Q: Which surface does the binder cover? The target is a DUF721 domain-containing protein from unclassified Bacteroidota, possibly just one domain of it, and the binder is a 63-residue minibinder.

Target sequence: MINKETDKPLKAVIEELLRIYGWKDHIDAVRLMEGWEKAVGKIVAKHTSKLEVRNGILYATFDSSVIRSEVHLVRTRLVKELNKRLGRDLIHELVLF

Starting binder: MSSEEVAILYDLIEEQAKGDHPRAKRIMYLYKQYLKAKDPKEKEKLLEALKEEIVEFFKEVFQ

Modelled complex:
């Protein structure tokens, strides 16, 4: 018998748990938040007080009506850019508050 | 499966351990003990404890 048990890397343990528990929705949320800042810039991201995804809709809440209005003008571009960064069509609509 | 997804989860643990999050620090401690242990039964118990702590950590972070 040549099968030797080697120490598992911590990342291999995490990978196993990811497959069992399917944290994909939460990981997608983390990736979306990172992509948001890259798509809108640090100033807009700083004024984004809440960012949430439900049923393919991204809900973004702002603490500035001027920034919310500027984001409104480019909503369609932002949806396309965010999906491209995620590598999948996760979002089909952006709703602003 | 995705190496990016695993890296995100790993980075969350490491960042919280640097920030003195008790559960994240316990995860790193248990992993070190797992690497040190020589008794197969002890290694198995440590691995299971490590997995339980990782699951509880992400329950807290993702709630």
């Amino acid at each position: 018998m040549i099968n030797k048990e080697t120490d598992k890397p911590l990342k291999a343990v995490i990978e196993e748990l990811l497959r069992i528990y399917g944290w994909k929705d939460h990981i997608d949320a983390v990736r979306l938040m990172e992509g948001w800042e890259k798509a809108v810039g640090k100033i807009v991201a700083k004024h984004t007080s809440k960012l949430e995804v439900r049923n393919g809709i991204l809900y973004a809440t702002f603490d500035s009506s001027v920034i919310r209005s500027e984001v409104h003008l480019v909503r369609t571009r932002l949806v396309k850019e965010l999906n491209k960064r995620l590598g999948r069509d996760l979002i089909h609509e952006l709703v602003l508050f | 499966m995705s190496s990016e997804e695993v890296a995100i989860l790993y980075d969350l643990i490491e960042e919280q351990a640097k920030g003195d999050h008790p559960r994240a620090k316990r995860i790193m401690y248990l992993y070190k003990q797992y690497l040190k242990a020589k008794d197969p039964k002890e290694k198995e118990k440590l691995l299971e404890a490590l997995k339980e702590e990782i699951v509880e950590f992400f329950k807290e972070v993702f709630q």

A: It covers a mostly helical stretch near the target's N-terminus. There, the target's Leu10, Ile14, Leu17, Leu18, Trp23 and Ile27 form a hydrophobic strip, flanked by charged residues and by the Asp7 to Pro9 loop. The binder lays three helices against it. All structures and outcomes here are computed rather than measured, and may be mistaken.

Q: The starting binder serves as the parent until a variant beats it. What does E4I+E5D do? Binder Glu4 forms a salt bridge with target Arg31, and binder Glu5 lies against target Lys24 and Ile27, near Asp28.

A: It is predicted to destabilize the complex greatly, leaving no reliable pose. Isoleucine cannot form a salt bridge and aspartate has less reach than glutamate, so either could contribute.

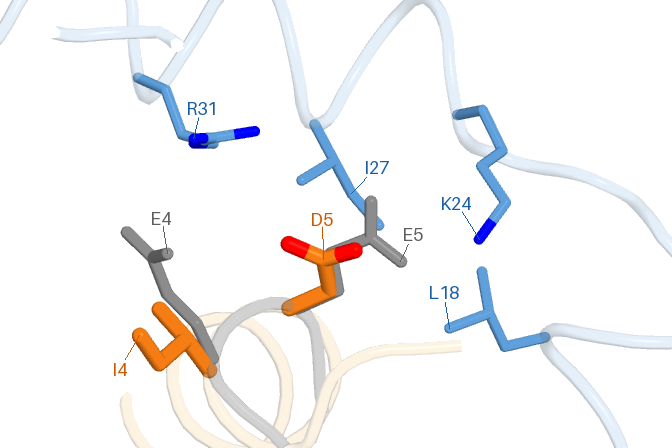
E4I+E5D laid onto the parent's pose near target Lys24, Ile27 and Arg31, with old side chains gray, new ones orange and target residues blue. Each close-up shows one of several predicted models, with close polar atoms joined by dashes; only those that persist from model to model count as bonds in the text.

Q: In M28R+Y31F+I54Q, binder Met28 touches target Leu10 and binder Ile54 touches target Leu17. Binder Tyr31 rests on target Pro9 and Leu10, hydrogen-bonding to the Lys8 and Leu10 backbone.

A: Predicted affinity decreases sharply, and the binder's placement becomes uncertain. Putting polar groups against leucines while removing a hydrogen-bonding hydroxyl is plausibly costly.

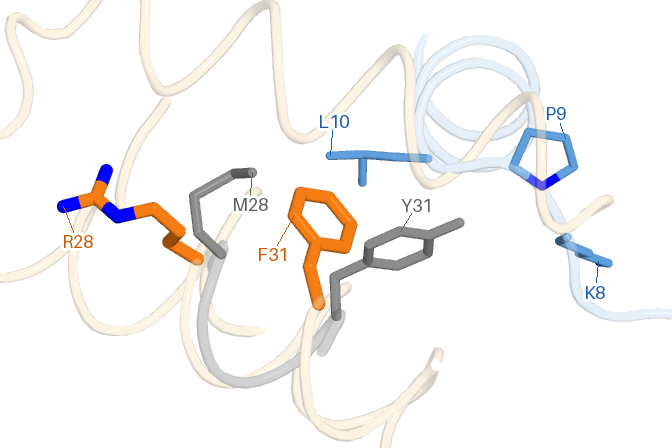
M28R and Y31F laid onto the parent's pose beside target Lys8, Pro9 and Leu10.

Q: What about E4D+Y10F? Binder Glu4 pairs with target Arg31, and binder Tyr10 lies on target Leu10, Lys11 and Ile14.

A: This is expected to reduce affinity. Without a dependable pose the cause is unclear, though a shorter acid may reach the arginine less easily.

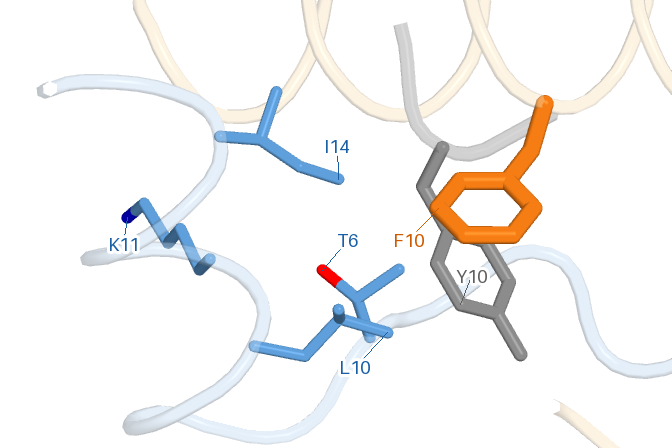
Y10F beside target Leu10, Lys11 and Ile14.

Q: I54V+F62M alters the third helix, where binder Ile54 meets target Leu17. Binder Phe62 touches target Trp23 and His26, with a backbone hydrogen bond to the latter.

A: The variant is much less likely to bind, by the model, and finds no convincing position. Both substitutions trim hydrophobic bulk, which may be too much for this parent.

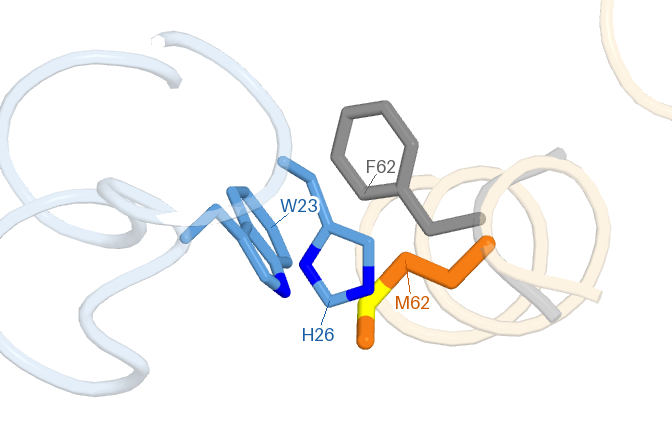
F62M laid onto the parent's pose near target Trp23 and His26.

Q: How does Y10K+Y31E+L35Y fare? Binder Tyr10 covers target Leu10, Lys11 and Ile14, binder Tyr31 bonds to the target's Lys8 and Leu10 backbone, and binder Leu35 touches target Asp7.

A: Predicted affinity is about unchanged, so the parent stays. The pose shifts: binder Lys10 touches target Leu10 and Ile14, while binder Glu31 retains only target Leu10. Binder Tyr35 bonds to the target's Asp7 backbone and rests on Pro9, perhaps offsetting the hydrogen bonds lost at binder positions 31 and 34.

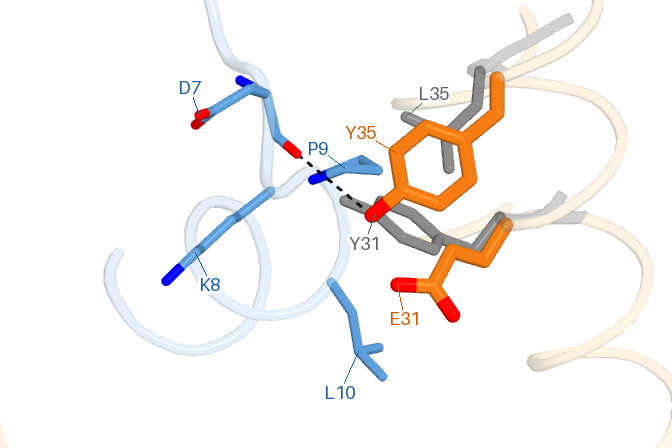
Y31E and L35Y near target Asp7 to Leu10, with the old binder laid onto the new pose.

Q: And E5R+L35A? Binder Glu5 sits by target Lys24, Ile27 and Asp28, and binder Leu35 by target Asp7.

A: The modelled interface deteriorates badly, with no trustworthy pose. Arginine might suit the target's Asp28 but repel its Lys24, and alanine offers little surface for packing.

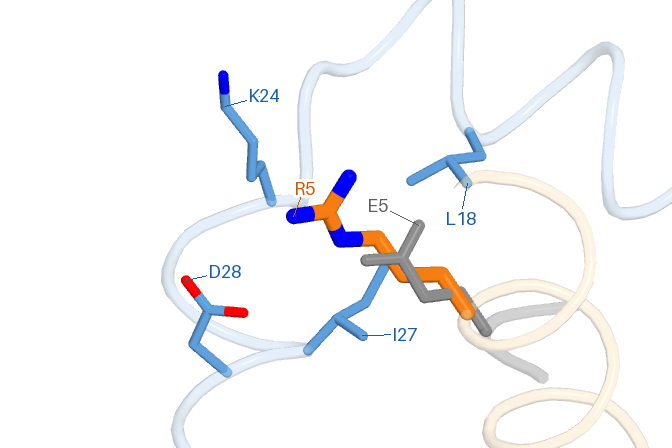
E5R near target Lys24, Ile27 and Asp28.

Q: In M1Y+Y31F, binder Met1 only grazes target Leu18, while binder Tyr31 hydrogen-bonds to the target's Lys8 and Leu10 backbone.

A: Predicted affinity decreases. Binder Tyr1 reaches target Leu18 and Arg19, and binder Phe31 still rests on target Pro9 and Leu10, but the hydrogen bonds vanish with the hydroxyl. That loss is a likely cause, though it is not isolated.

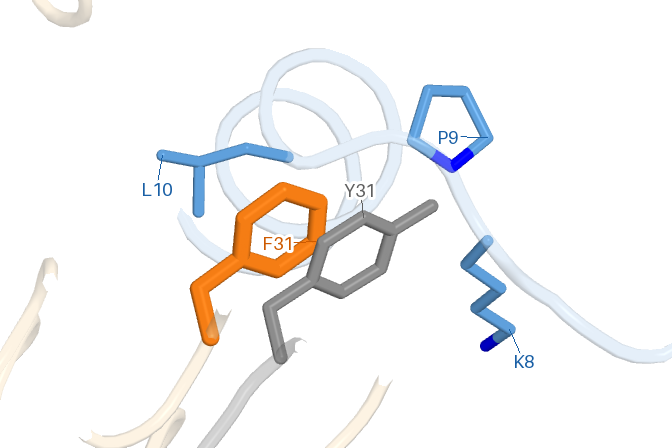
Y31F against target Lys8, Pro9 and Leu10.

Q: E4H+E5N replaces the binder glutamates that face target Arg31 and Lys24, respectively. What follows?

A: It is predicted to destabilize the complex, and the pose is uncertain. Removing negative charge beside these basic target residues may weaken the attraction.

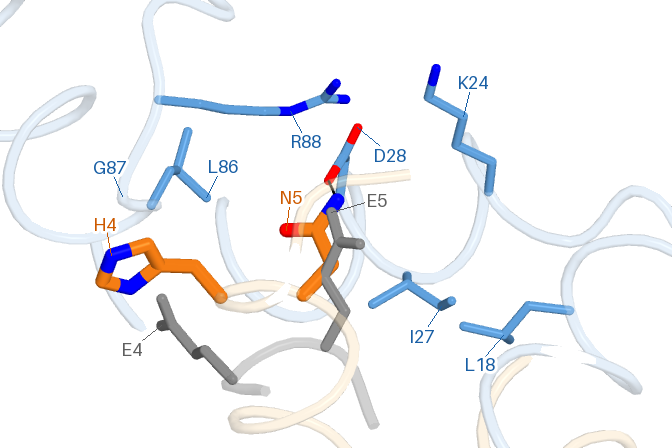
E4H+E5N near target Lys24, Ile27 and Asp28.

Q: What of I8F+Y10F+F62M? Binder Ile8 touches target Arg31, binder Tyr10 covers target Leu10, Lys11 and Ile14, and binder Phe62 meets target Trp23 and His26.

A: Predicted affinity increases, and this becomes the parent. Binder Phe8 spreads across target Ile27, Val30, Arg31 and Glu34, binder Phe10 keeps the tyrosine's partners, and binder Met62 adds target Ile27. The broader coverage at position 8 is a plausible driver, since Y10F and F62M each appeared in losing variants, but the credit cannot be separated.

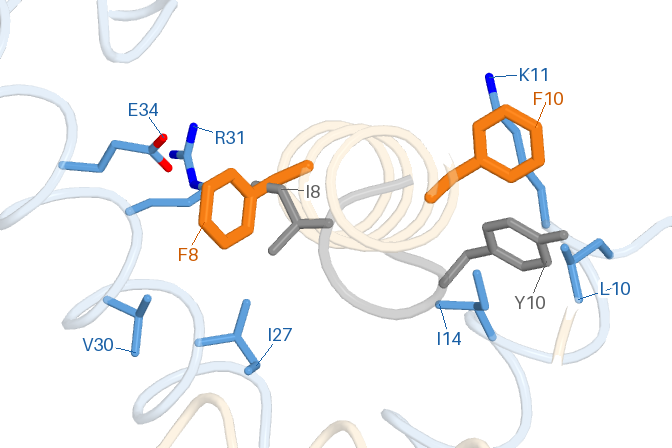
I8F and Y10F with target Leu10, Ile14, Val30, Arg31 and Glu34.

Q: Next comes E5M+L12K+Y31Q. Binder Glu5 now has a salt bridge to target Lys24, binder Leu12 has no stable partner, and binder Tyr31 holds the target's Lys8 to Leu10 segment.

A: A steep fall in affinity is expected, and no clear pose emerges. Losing the acid and the aromatic ring may loosen both ends of the interface.

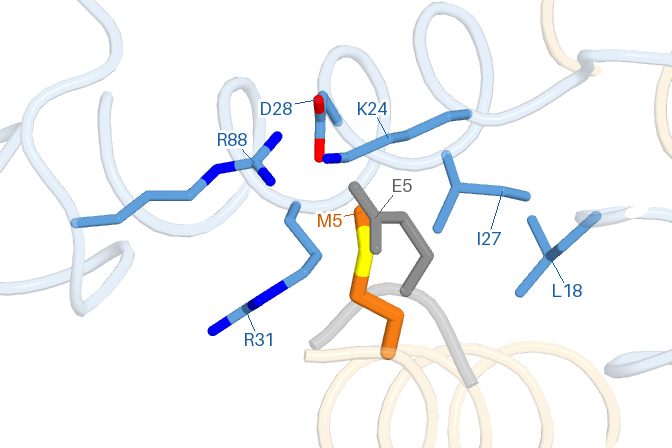
E5M near target Lys24, Ile27 and Asp28.

Q: With L9R+Y34L, binder Leu9 starts against target Ile14, Leu18 and Ile27. Binder Tyr34 touches target Asp7 and bonds to the Lys8 backbone.

A: By the model, this variant is far less likely to bind, and it lacks a settled position. Arginine would probably bury a charge in the hydrophobic strip, and leucine has no hydroxyl to offer the loop.

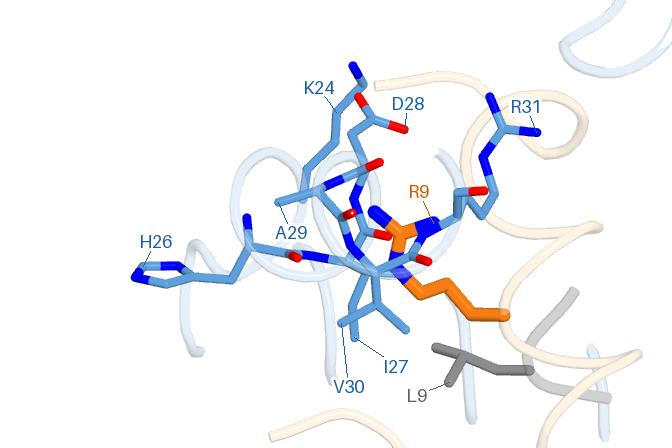
L9R laid onto the parent's pose near target Ile27, Val30 and Arg31.

Q: How about E5D+F10Y+I13L? Binder Glu5 pairs with target Lys24, binder Phe10 covers target Leu10, Lys11 and Ile14, and binder Ile13 brushes target Ile14.

A: The modelled interface deteriorates. Binder Asp5 forms salt bridges with target Lys24 and Arg31, Tyr10 keeps the same partners, and Leu13 remains marginal. However, binder Phe8 loses target Ile27, and binder Phe58 loses target Leu17 and Leu18. The extra charge pairing apparently cannot make up for the lost packing.

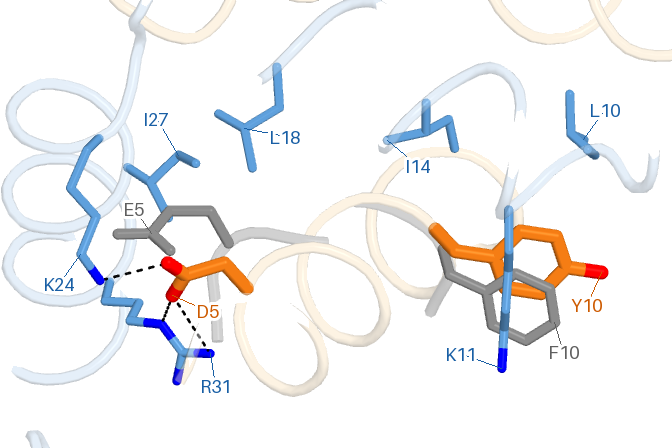
E5D and F10Y among target Leu10, Ile14, Lys24 and Arg31.

Q: In L12K+E14K+V55A, binder Leu12 and Glu14 have no lasting target contacts, while binder Val55 touches target Leu17, Tyr21 and Trp23.

A: It is expected to reduce affinity. Binder Lys12 gains a salt bridge to target Glu34 and binder Lys14 finds no partner. Binder Ala55 keeps only target Tyr21, so it is probably too small for this hydrophobic patch.

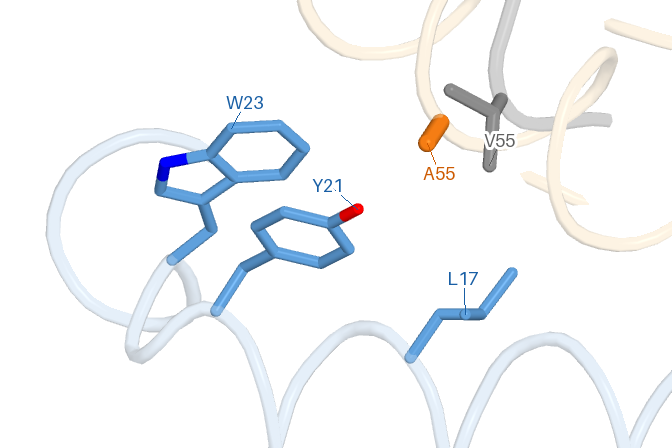
V55A beside target Leu17, Tyr21 and Trp23.

Q: What happens with L9V+H21E+F58I? Binder Leu9 meets target Ile14, Leu18 and Ile27, binder His21 has no regular partner, and binder Phe58 meets target Ile14, Leu17, Leu18 and Trp23.

A: The modelled interface improves, making this the parent. Binder Val9 retains target Ile14 and Ile27, binder Ile58 retains target Leu18 and Trp23, and binder Glu21 stays out of contact. The thinner contacts do not explain the gain, though smaller hydrophobic side chains might let the helices sit more comfortably.

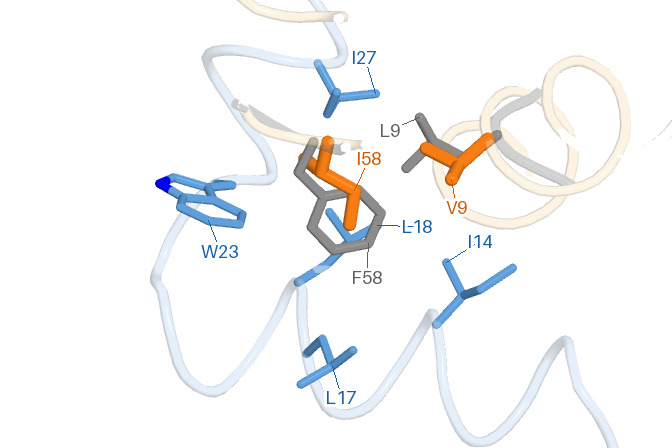
L9V and F58I along target Ile14, Leu18, Trp23 and Ile27.

Q: Consider E5Y+K51Y+M62L. Binder Glu5 pairs with target Lys24, binder Lys51 pairs with target Glu16 and touches Leu17, and binder Met62 lies on target Trp23, His26 and Ile27.

A: Predicted affinity decreases greatly, with no credible pose. The tyrosines remove salt bridges and add bulk, either of which could be responsible.

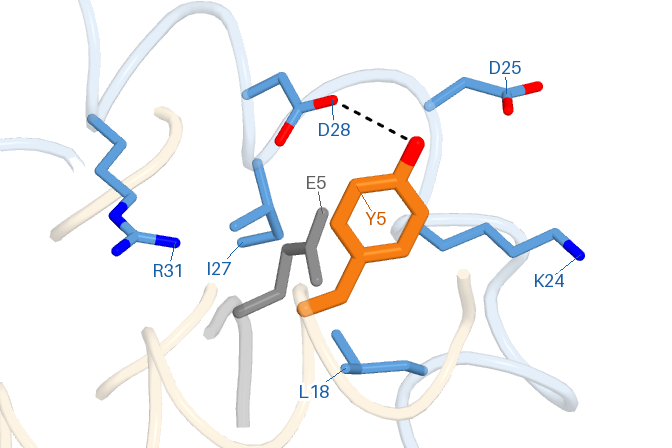
E5Y near target Lys24, Ile27 and Asp28.

Q: And V6Y+L50I? Binder Val6 nestles against target Lys11, Ile14 and Glu15, while binder Leu50 skims target Leu10.

A: The pair is predicted to destabilize the complex severely, leaving the placement in doubt. A tyrosine may simply not fit the space that valine fills.

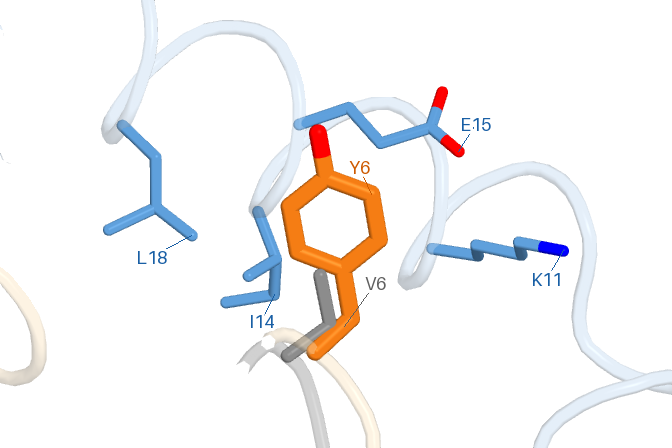
V6Y against target Lys11, Ile14 and Glu15.

Q: In L12K+I54V, binder Leu12 lacks a consistent partner, and binder Ile54 touches target Ile14 and Leu17.

A: This is expected to enhance affinity, and it takes over as the parent. Binder Lys12 forms a salt bridge with target Glu34, while binder Val54 keeps only target Leu17. The charge pair is the likelier benefit, although both substitutions also occurred in losing combinations, so context seems to matter.

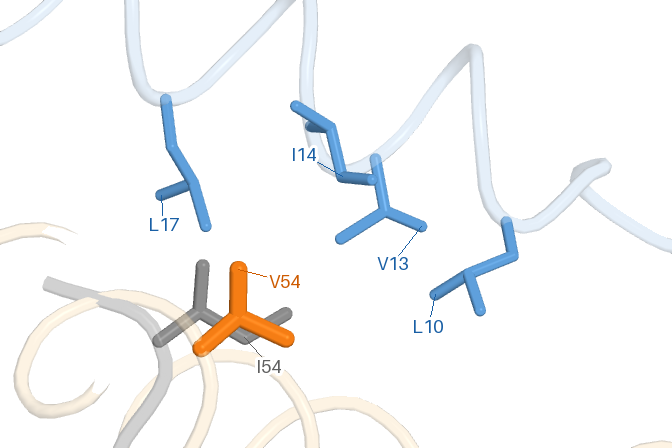
I54V beside target Ile14 and Leu17.

Q: What does K18A+Y31H do? Binder Lys18 has no steady target partner, and binder Tyr31 rests on target Pro9 and Leu10, bonding to the Lys8 and Leu10 backbone.

A: The modelled interface deteriorates greatly. Yet binder His31 keeps those hydrogen bonds and packing partners, and binder Ala18 stays out of contact. Elsewhere, binder Phe8 gains target Ile27 as binder Met62 loses it. The contacts do not account for so large a drop.

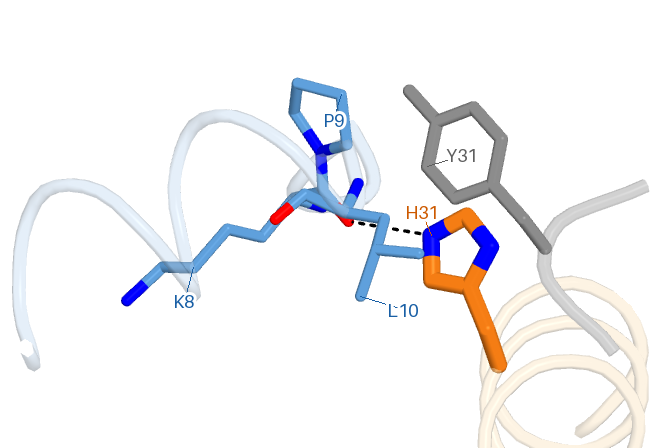
Y31H against target Lys8, Pro9 and Leu10.

Q: For V61L+M62L, binder Val61 only brushes target Ile27 and Val30, and binder Met62 lies on target Trp23, His26 and Ile27, with a backbone hydrogen bond to His26.

A: Predicted affinity holds roughly level, and the parent is retained. Binder Leu61 is still peripheral, and binder Leu62 packs against the same residues without the hydrogen bond. This edge seems to tolerate similar hydrophobic side chains.

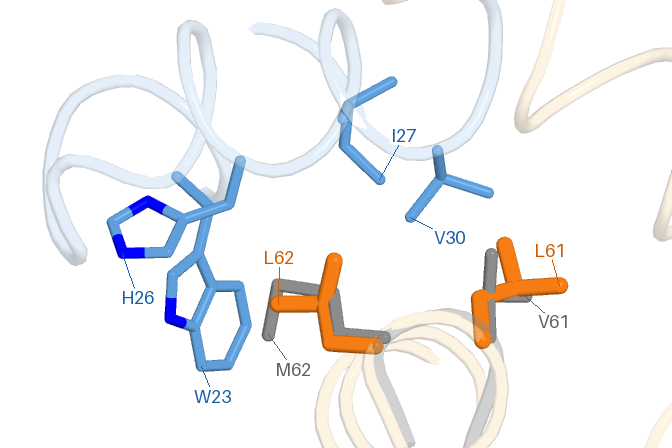
V61L+M62L near target Trp23, His26, Ile27 and Val30.

Q: Which design comes out best overall?

A: The one carrying I8F+L9V+Y10F+L12K+H21E+I54V+F58I+F62M. By the model, it is far more likely to bind than the starting binder, and its interface is predicted with confidence.

Final binder: MSSEEVAFVFDKIEEQAKGDEPRAKRIMYLYKQYLKAKDPKEKEKLLEALKEEVVEFIKEVMQ

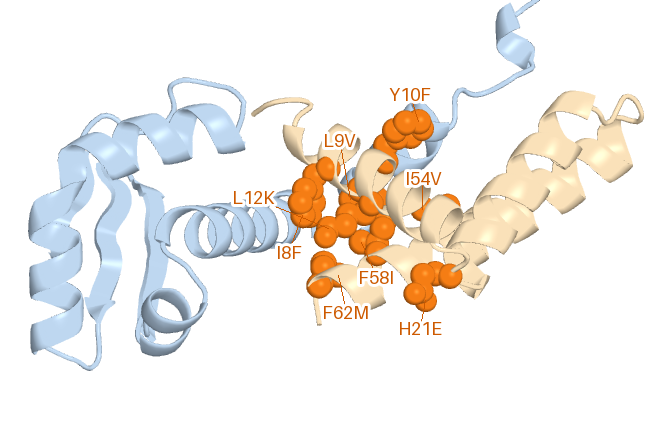
The final complex, with the target pale blue, the binder pale orange and side chains that differ from the start as orange spheres.

Q: What does this target want from a binder?

A: The predictions favor hydrophobic side chains of fitting size along the strip, though no substitution is tested alone. Binder Val6, Val9, Phe10 and Ile13 surround target Ile14. Binder Val54, Val55, Ile58 and Met62 cover target Leu17, Leu18, Tyr21, Trp23 and Ile27, and binder Phe8 spans target Val30, Arg31 and Glu34.

Around the rim, they favor binder Tyr31 and Tyr34 bonding to the target's backbone around Lys8, glutamate at binder position 5 near target Lys24, and lysines at binder positions 12, 43 and 51 facing target Glu34, Asp7 and Glu16.

They weigh against combinations that put arginine at binder position 9, tyrosine at 6 or alanine at 55, or that replace Glu5. Replacing binder Tyr31 is also risky: the only such variant that holds level in the predictions shifts its pose and gains another hydrogen bond to the target's loop.